# Fitting a minibinder to a Psychrobacillus helix-hairpin-helix protein

The surface this binder covers is a patch of short helices and glycine-rich loops, where exposed backbone lies beside lysines and small alanines. It belongs to a helix-hairpin-helix domain-containing protein from Psychrobacillus.

Target sequence: MEYEEDLVVFVEVKGAVTKPGVYELSEGDRVLNAIEMAGGYLVSSNSKHINHAERVKDEMVIYVPEEGEVVEETPLDSNSTQSSLVNINSADATALTTLPGIGAAKAEAIITHREQSGAFKEKQDLMKVSGIGQKTFEKLEPLISVK

Starting binder: SSGSSEENEALLEAIDDEIVAMLLKIDKAGADSMVLPSGIEVTRAELKKLIKIVQDAIDDPNAGPEDVKEKVKAEGNKAMEEAANLAIDAVLNS

Co-folded model of the target and the binder:
């Protein structure tokens, strides 16, 4: 065997856990295992939105919110560094229509595009959607994310 | 009243959205065209050309909905003209 060790991944556990930190796990371990290594949830934690069965990946971040902390139930990812931005790959039509120059039809067109042609890789890829031109994109750029 | 480029831009963006809605109806039907309320058939290609005219107007700080009407009428395409008028009327009607 070329390898005598299990494949190792590093997972950061943040928030309302007993011991926040970076933990060494094996490929094939699950989010539950990372939480257990962090000493489990605090009594103040809200683990309702955490998928305990998800397999861990190298460089994965698990954020455990506190009870009463607002966590978005929609596609907006709460572990993003820019949670106030609209994620064009995950936002629903309601969130997209909050953007300037984006009405109901353009919001639907954005969703259709990402479902049919794949996720936007760059913000500029929005201009591939019918009805989003240069001037509209310039207004959108500071308000959106692609993560 | 209109008098600022910001008001015209907002109107043009709304008009553009109405035209994109027509394009989406064609796509959802699996078709290449749709029939307008006037009975005139408009194609996907005609709607895309209309979108370009509206987008060019959005890029022009001096352009408004009337400039789109004039440009579309100059194209000489009845289906494009009817689609543009439908979209403009939808936005400008209270």

All structures and binding outcomes here are computed, not measured. Each trial modifies the best design so far, called the baseline. The 94-residue binder meets the target with its first two helices. Replacements are always in the binder, and residues numbered above 100 are always the target's.

## Trial 1: L23E

Q: L23, in helix 1, only grazes the target's S130. Does L23E make the binder less sticky?

A: No, it is predicted to be stickier. E23 hydrogen bonds to S130, although binder E13 loses its hydrogen bond to T136. A serine hydroxyl probably suits a polar partner better than a leucine. L23E joins the baseline.

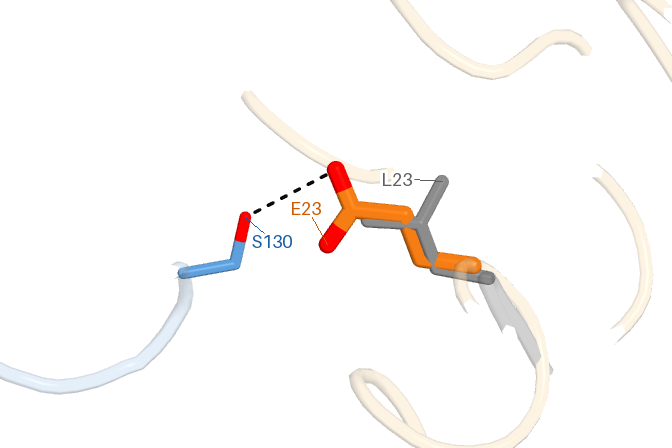
L23E beside target S130, with the old side chain in gray, the new one in orange and target residues in blue. Only one of the repeated predictions is pictured each time, with dashes for its possible hydrogen bonds; the text follows the consensus of the predictions, so the two can differ.

## Trial 2: V20T

Q: V20, in helix 1, rests against A105 and K106. Following V20T, how does the binder compare with the baseline?

A: It is predicted to bind far worse, with no reliable placement on the target. Threonine is about valine's size but trades a methyl for a hydroxyl, which suggests this spot needs a nonpolar group. V20 stays.

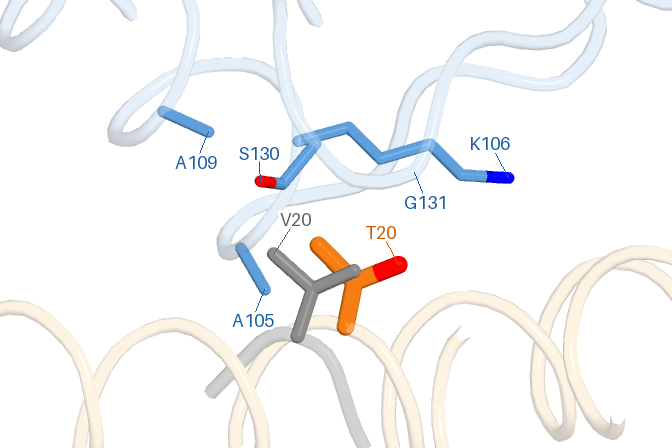
V20T with target A105, K106, A109, S130 and G131.

## Trial 3: Q55R

Q: Q55, in helix 2, lies against G131 and hydrogen bonds to the backbone of G131 and G133. Does Q55R bring stronger binding?

A: No, predicted binding weakens sharply, and the complex cannot be modelled with confidence. Arginine may be too long, or too positive, for a loop flanked by lysines. It is dropped.

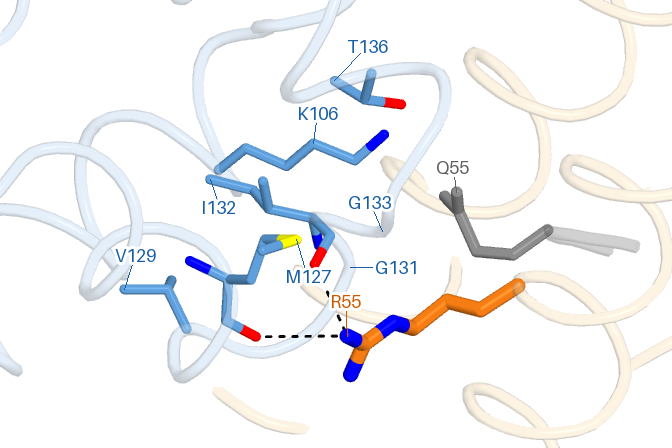
Q55R with target K106, M127, V129, G131, I132, G133 and T136.

## Trial 4: D17E, V20L and Q55E

Q: D17, in helix 1, hydrogen bonds to the backbone of G103, A105 and K106. V20 touches A105 and K106, and Q55 bonds to the G131 loop. Is there any benefit from D17E, V20L and Q55E together?

A: None, the set is a predicted liability. E17 keeps the backbone bonds and L20 also reaches S130, while E55 touches G131 without hydrogen bonding to the loop. No single replacement can be blamed, and none is kept.

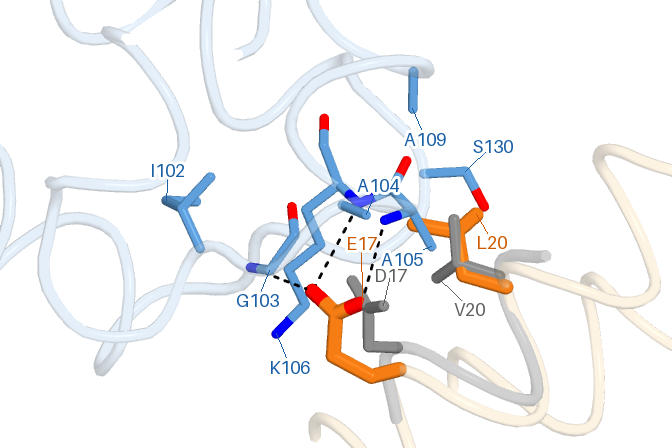
D17E and V20L with target I102 through K106, A109 and S130.

## Trial 5: V20I

Q: Does V20I, which adds a carbon to the side chain facing A105 and K106, disrupt association?

A: Yes, modelled association suffers. I20 reaches S130 and binder E13 regains its bond to T136, but binder D17 loses its bond to the G103 backbone. The extra bulk may nudge helix 1 out of position. V20 remains.

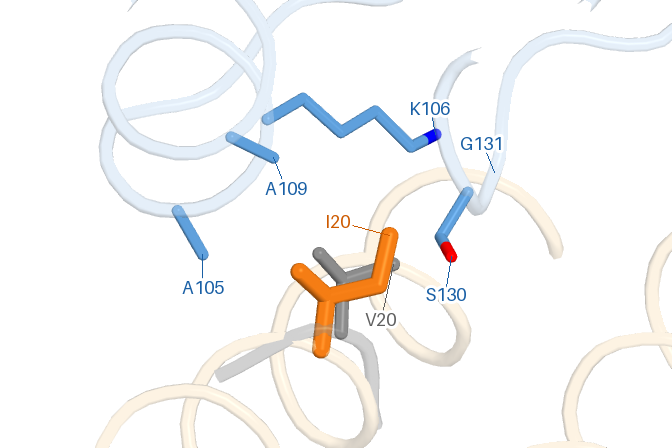
V20I with target A105, K106, A109, S130 and G131.

## Trial 6: K28H

Q: K28, in helix 1, forms a salt bridge with E108. Does K28H make the binder less sticky?

A: No, it is predicted to be about equally sticky. H28 hydrogen bonds to E108, and binder E13 gains bonds to K106 and T136. Either the salt bridge matters little or these gains offset it. The baseline keeps K28.

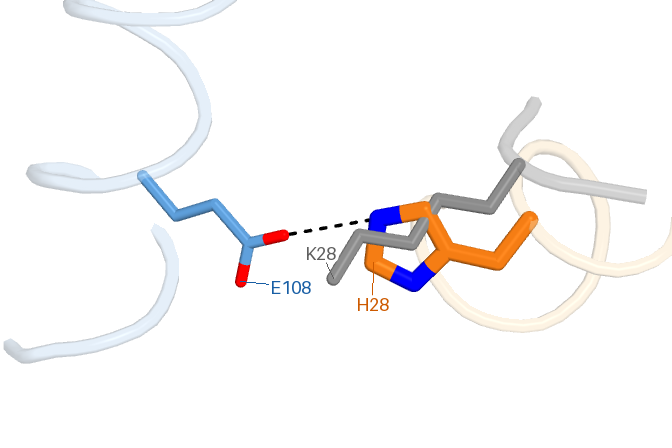
K28H beside target E108.

## Trial 7: D16T

Q: D16, in helix 1, leans on K106 and forms a salt bridge with it. How does D16T compare with the baseline?

A: It is predicted to bind far better. T16 nestles against both K106 and G131. Meanwhile binder E13 gains a salt bridge and a backbone hydrogen bond with K106, plus a hydrogen bond to T136. Threonine may fit more snugly, and removing a competing acid may free K106 for E13. D16T is carried forward.

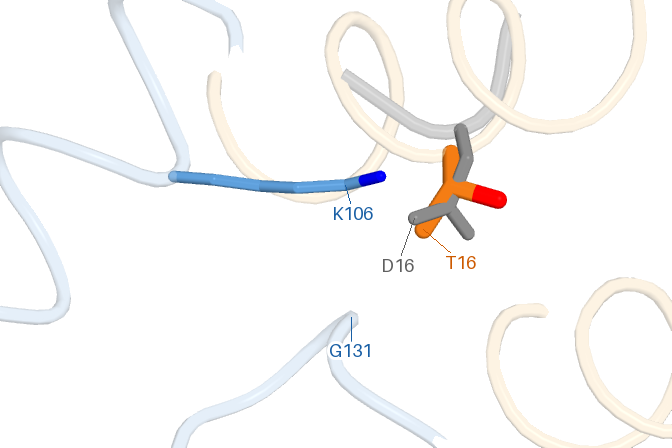
D16T with target K106 and G131.

## Trial 8: E13N, E23S and K28R

Q: Along helix 1, E13 forms salt bridges with K106 and K139, E23 bonds to S130, and K28 pairs with E108. Do E13N, E23S and K28R strengthen binding?

A: No, predicted binding is much weaker. N13 hydrogen bonds to K106 and T136 but cannot form salt bridges, S23 loses hold of S130, and binder L24 leaves A109. R28 still pairs with E108. The missing acids are plausible culprits, though neither is tested alone. All three replacements are discarded.

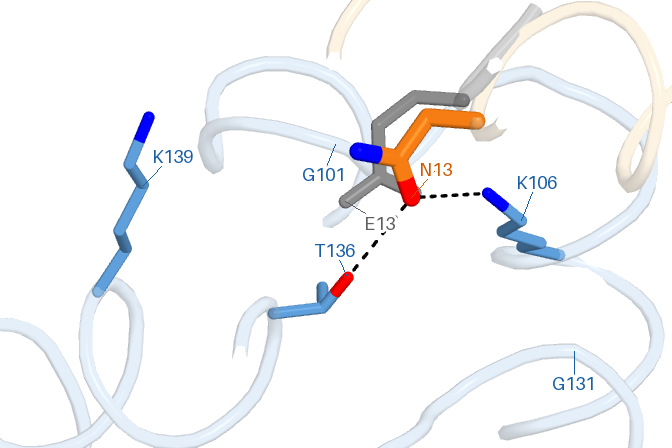
E13N with target G101, K106, G131, T136 and K139.

## Trial 9: G3Y, E6A and Q55N

Q: G3, in the opening loop, and E6, in helix 1, make no lasting contact with the target. Q55 now simply rests on G131. Is there any benefit from G3Y, E6A and Q55N?

A: Yes, a predicted benefit. Y3 and A6 remain off the interface, and the shorter N55 just brushes G131, I132 and G133. These contacts do not explain the gain or show which replacement causes it. All three enter the baseline.

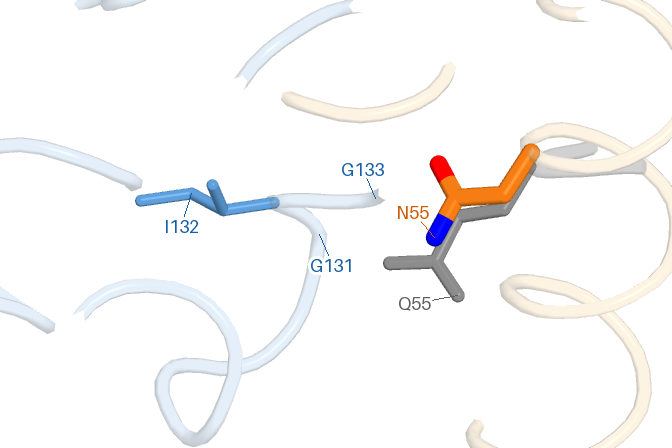
Q55N with target G131, I132 and G133.

## Trial 10: L24E, K28R and D59E

Q: L24, in helix 1, covers A105, E108 and A109, and K28 pairs with E108. D59, in helix 2, hydrogen bonds to the K135 backbone. Do L24E, K28R and D59E disrupt association?

A: Yes, severely in the prediction. E24 only skims the alanines, R28 hardly reaches E108, and E59 trades the backbone bond for contact with Q134. Binder T16 hydrogen bonds to K106 but loses its close fit there and at G131. An acid probably sits poorly among alanines and beside E108, though the effects cannot be separated. The baseline stands.

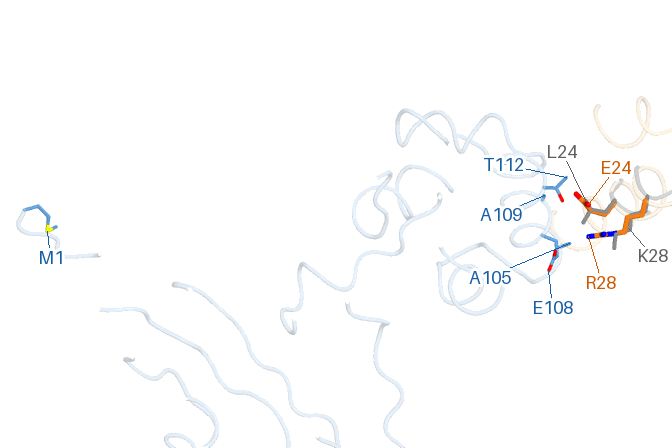
L24E and K28R with target M1, A105, E108, A109 and T112.

## Trial 11: L24H, K48T and I51S

Q: L24 covers A105, E108 and A109. In helix 2, K48 grazes S130, and I51 grazes S130 and G131. Do L24H, K48T and I51S make the binder less sticky?

A: Yes, it is predicted to be far less sticky. H24 leaves the alanines to lie against E108 and T112, T48 falls out of contact, and binder T16 loses G131. S51 does gain a hydrogen bond to S130. Lost nonpolar contact may again be the cost, although three changes are mixed here. None is kept.

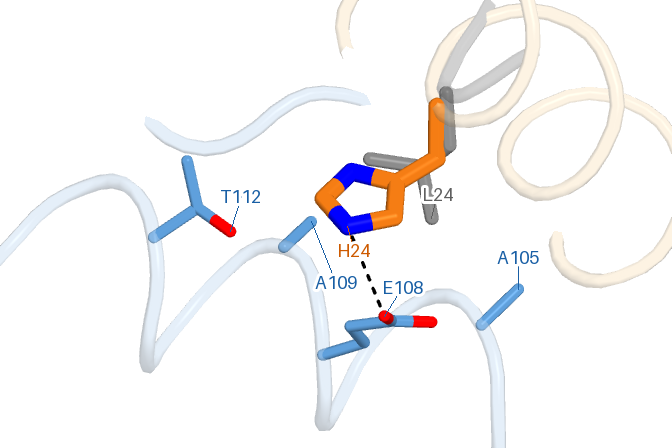
L24H with target A105, E108, A109 and T112.

## Trial 12: K28R

Q: K28 pairs with E108. Following K28R alone, how does the binder compare with the baseline?

A: It is predicted to bind comparably, and R28 preserves the salt bridge. This suggests that the losses in trials 8 and 10 come mainly from the accompanying replacements. K28 stays.

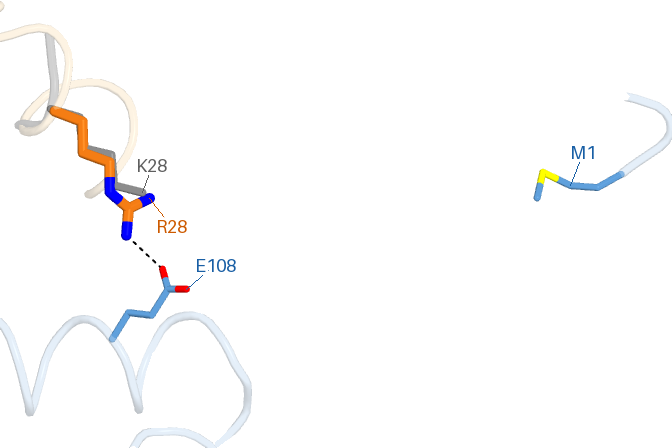
K28R with target M1 and E108.

## Trial 13: D27F

Q: D27, in helix 1, has no consistent target partner. Does D27F bring stronger binding?

A: No, predicted binding weakens. F27 lies against T112 and Q116, and binder K28 moves snugly against E108. The added contacts do not explain the loss, though an aromatic ring may be a poor match for this polar edge. D27 is retained.

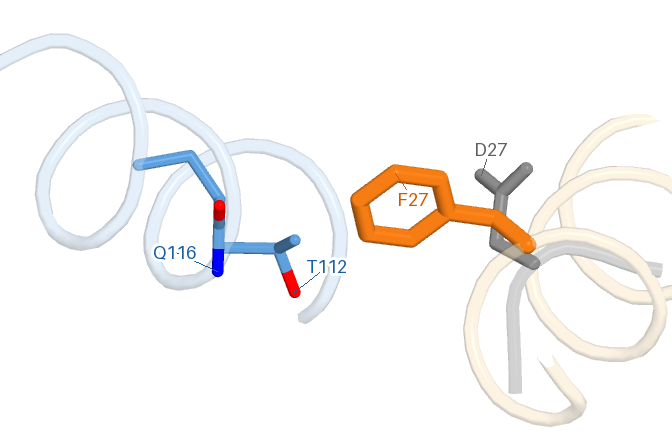
D27F with target T112 and Q116.

## Trial 14: E82D

Q: E82 sits in helix 4, away from the target. Is there any benefit from E82D?

A: Neither benefit nor harm is predicted. D82 keeps the charge and is also out of contact, which likely explains the tie. The baseline is unchanged.

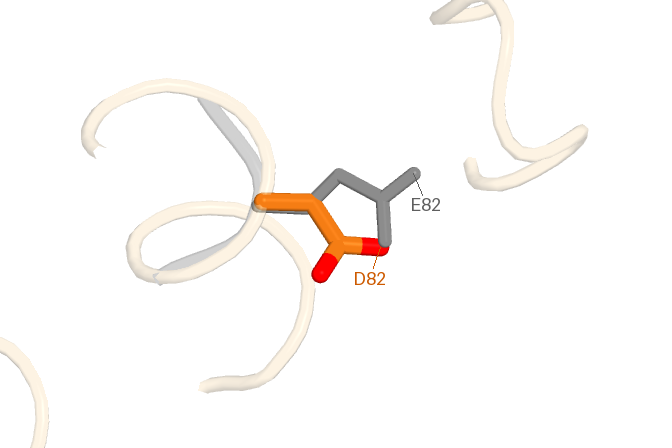
E82D, with no target residue close enough to draw.

## Trial 15: S5A

Q: S5, at the start of helix 1, makes no regular contact with the target. Does S5A disrupt association?

A: No, modelled association is essentially unaffected. A5 also stays off the interface, so it probably has little to influence. S5 stays.

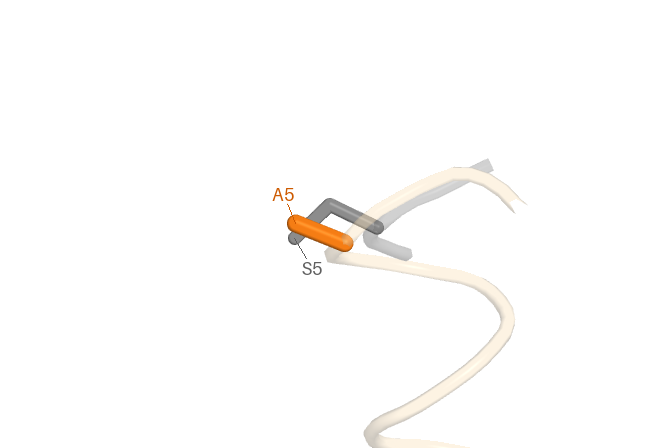
S5A, with no target residue near enough to show.

## The final design

The best design comes from trial 9 and carries G3Y, E6A, D16T, L23E and Q55N. It is predicted to bind far better than the start, with a confidently modelled interface.

Final binder: SSYSSAENEALLEAITDEIVAMELKIDKAGADSMVLPSGIEVTRAELKKLIKIVNDAIDDPNAGPEDVKEKVKAEGNKAMEEAANLAIDAVLNS

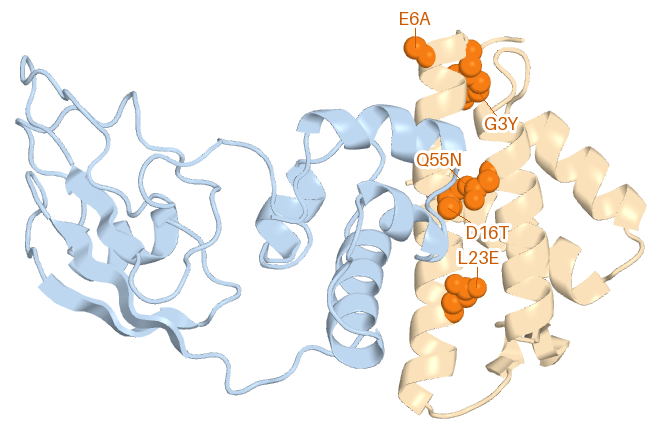
The final complex, with the target in pale blue, the binder in pale orange and side chains that differ from the start as orange spheres.

## What this target wants

The predictions favor a binder whose first helix carries most of the interface. Acidic E9 meets K135 and K139, acidic E13 meets K106 and K139, and D17 hydrogen bonds to the backbone of G103, A105 and K106. Among these acids, position 16 does better as a small, neutral threonine than as another aspartate.

Further along, the predictions favor nonpolar side chains over the target's alanines, with compact valine at 20 and leucine at 24. Glutamate at 23 supplies a partner for S130, while position 28 accepts lysine, arginine or histidine opposite E108. From helix 2, I58 rests on K135 and D59 bonds to its backbone.

The modelled outcomes argue against a polar or larger residue at 20, arginine at 55 and phenylalanine at 27. Less directly, since these come only in combinations, they also argue against removing the acids at 13 and 23 or making position 24 polar.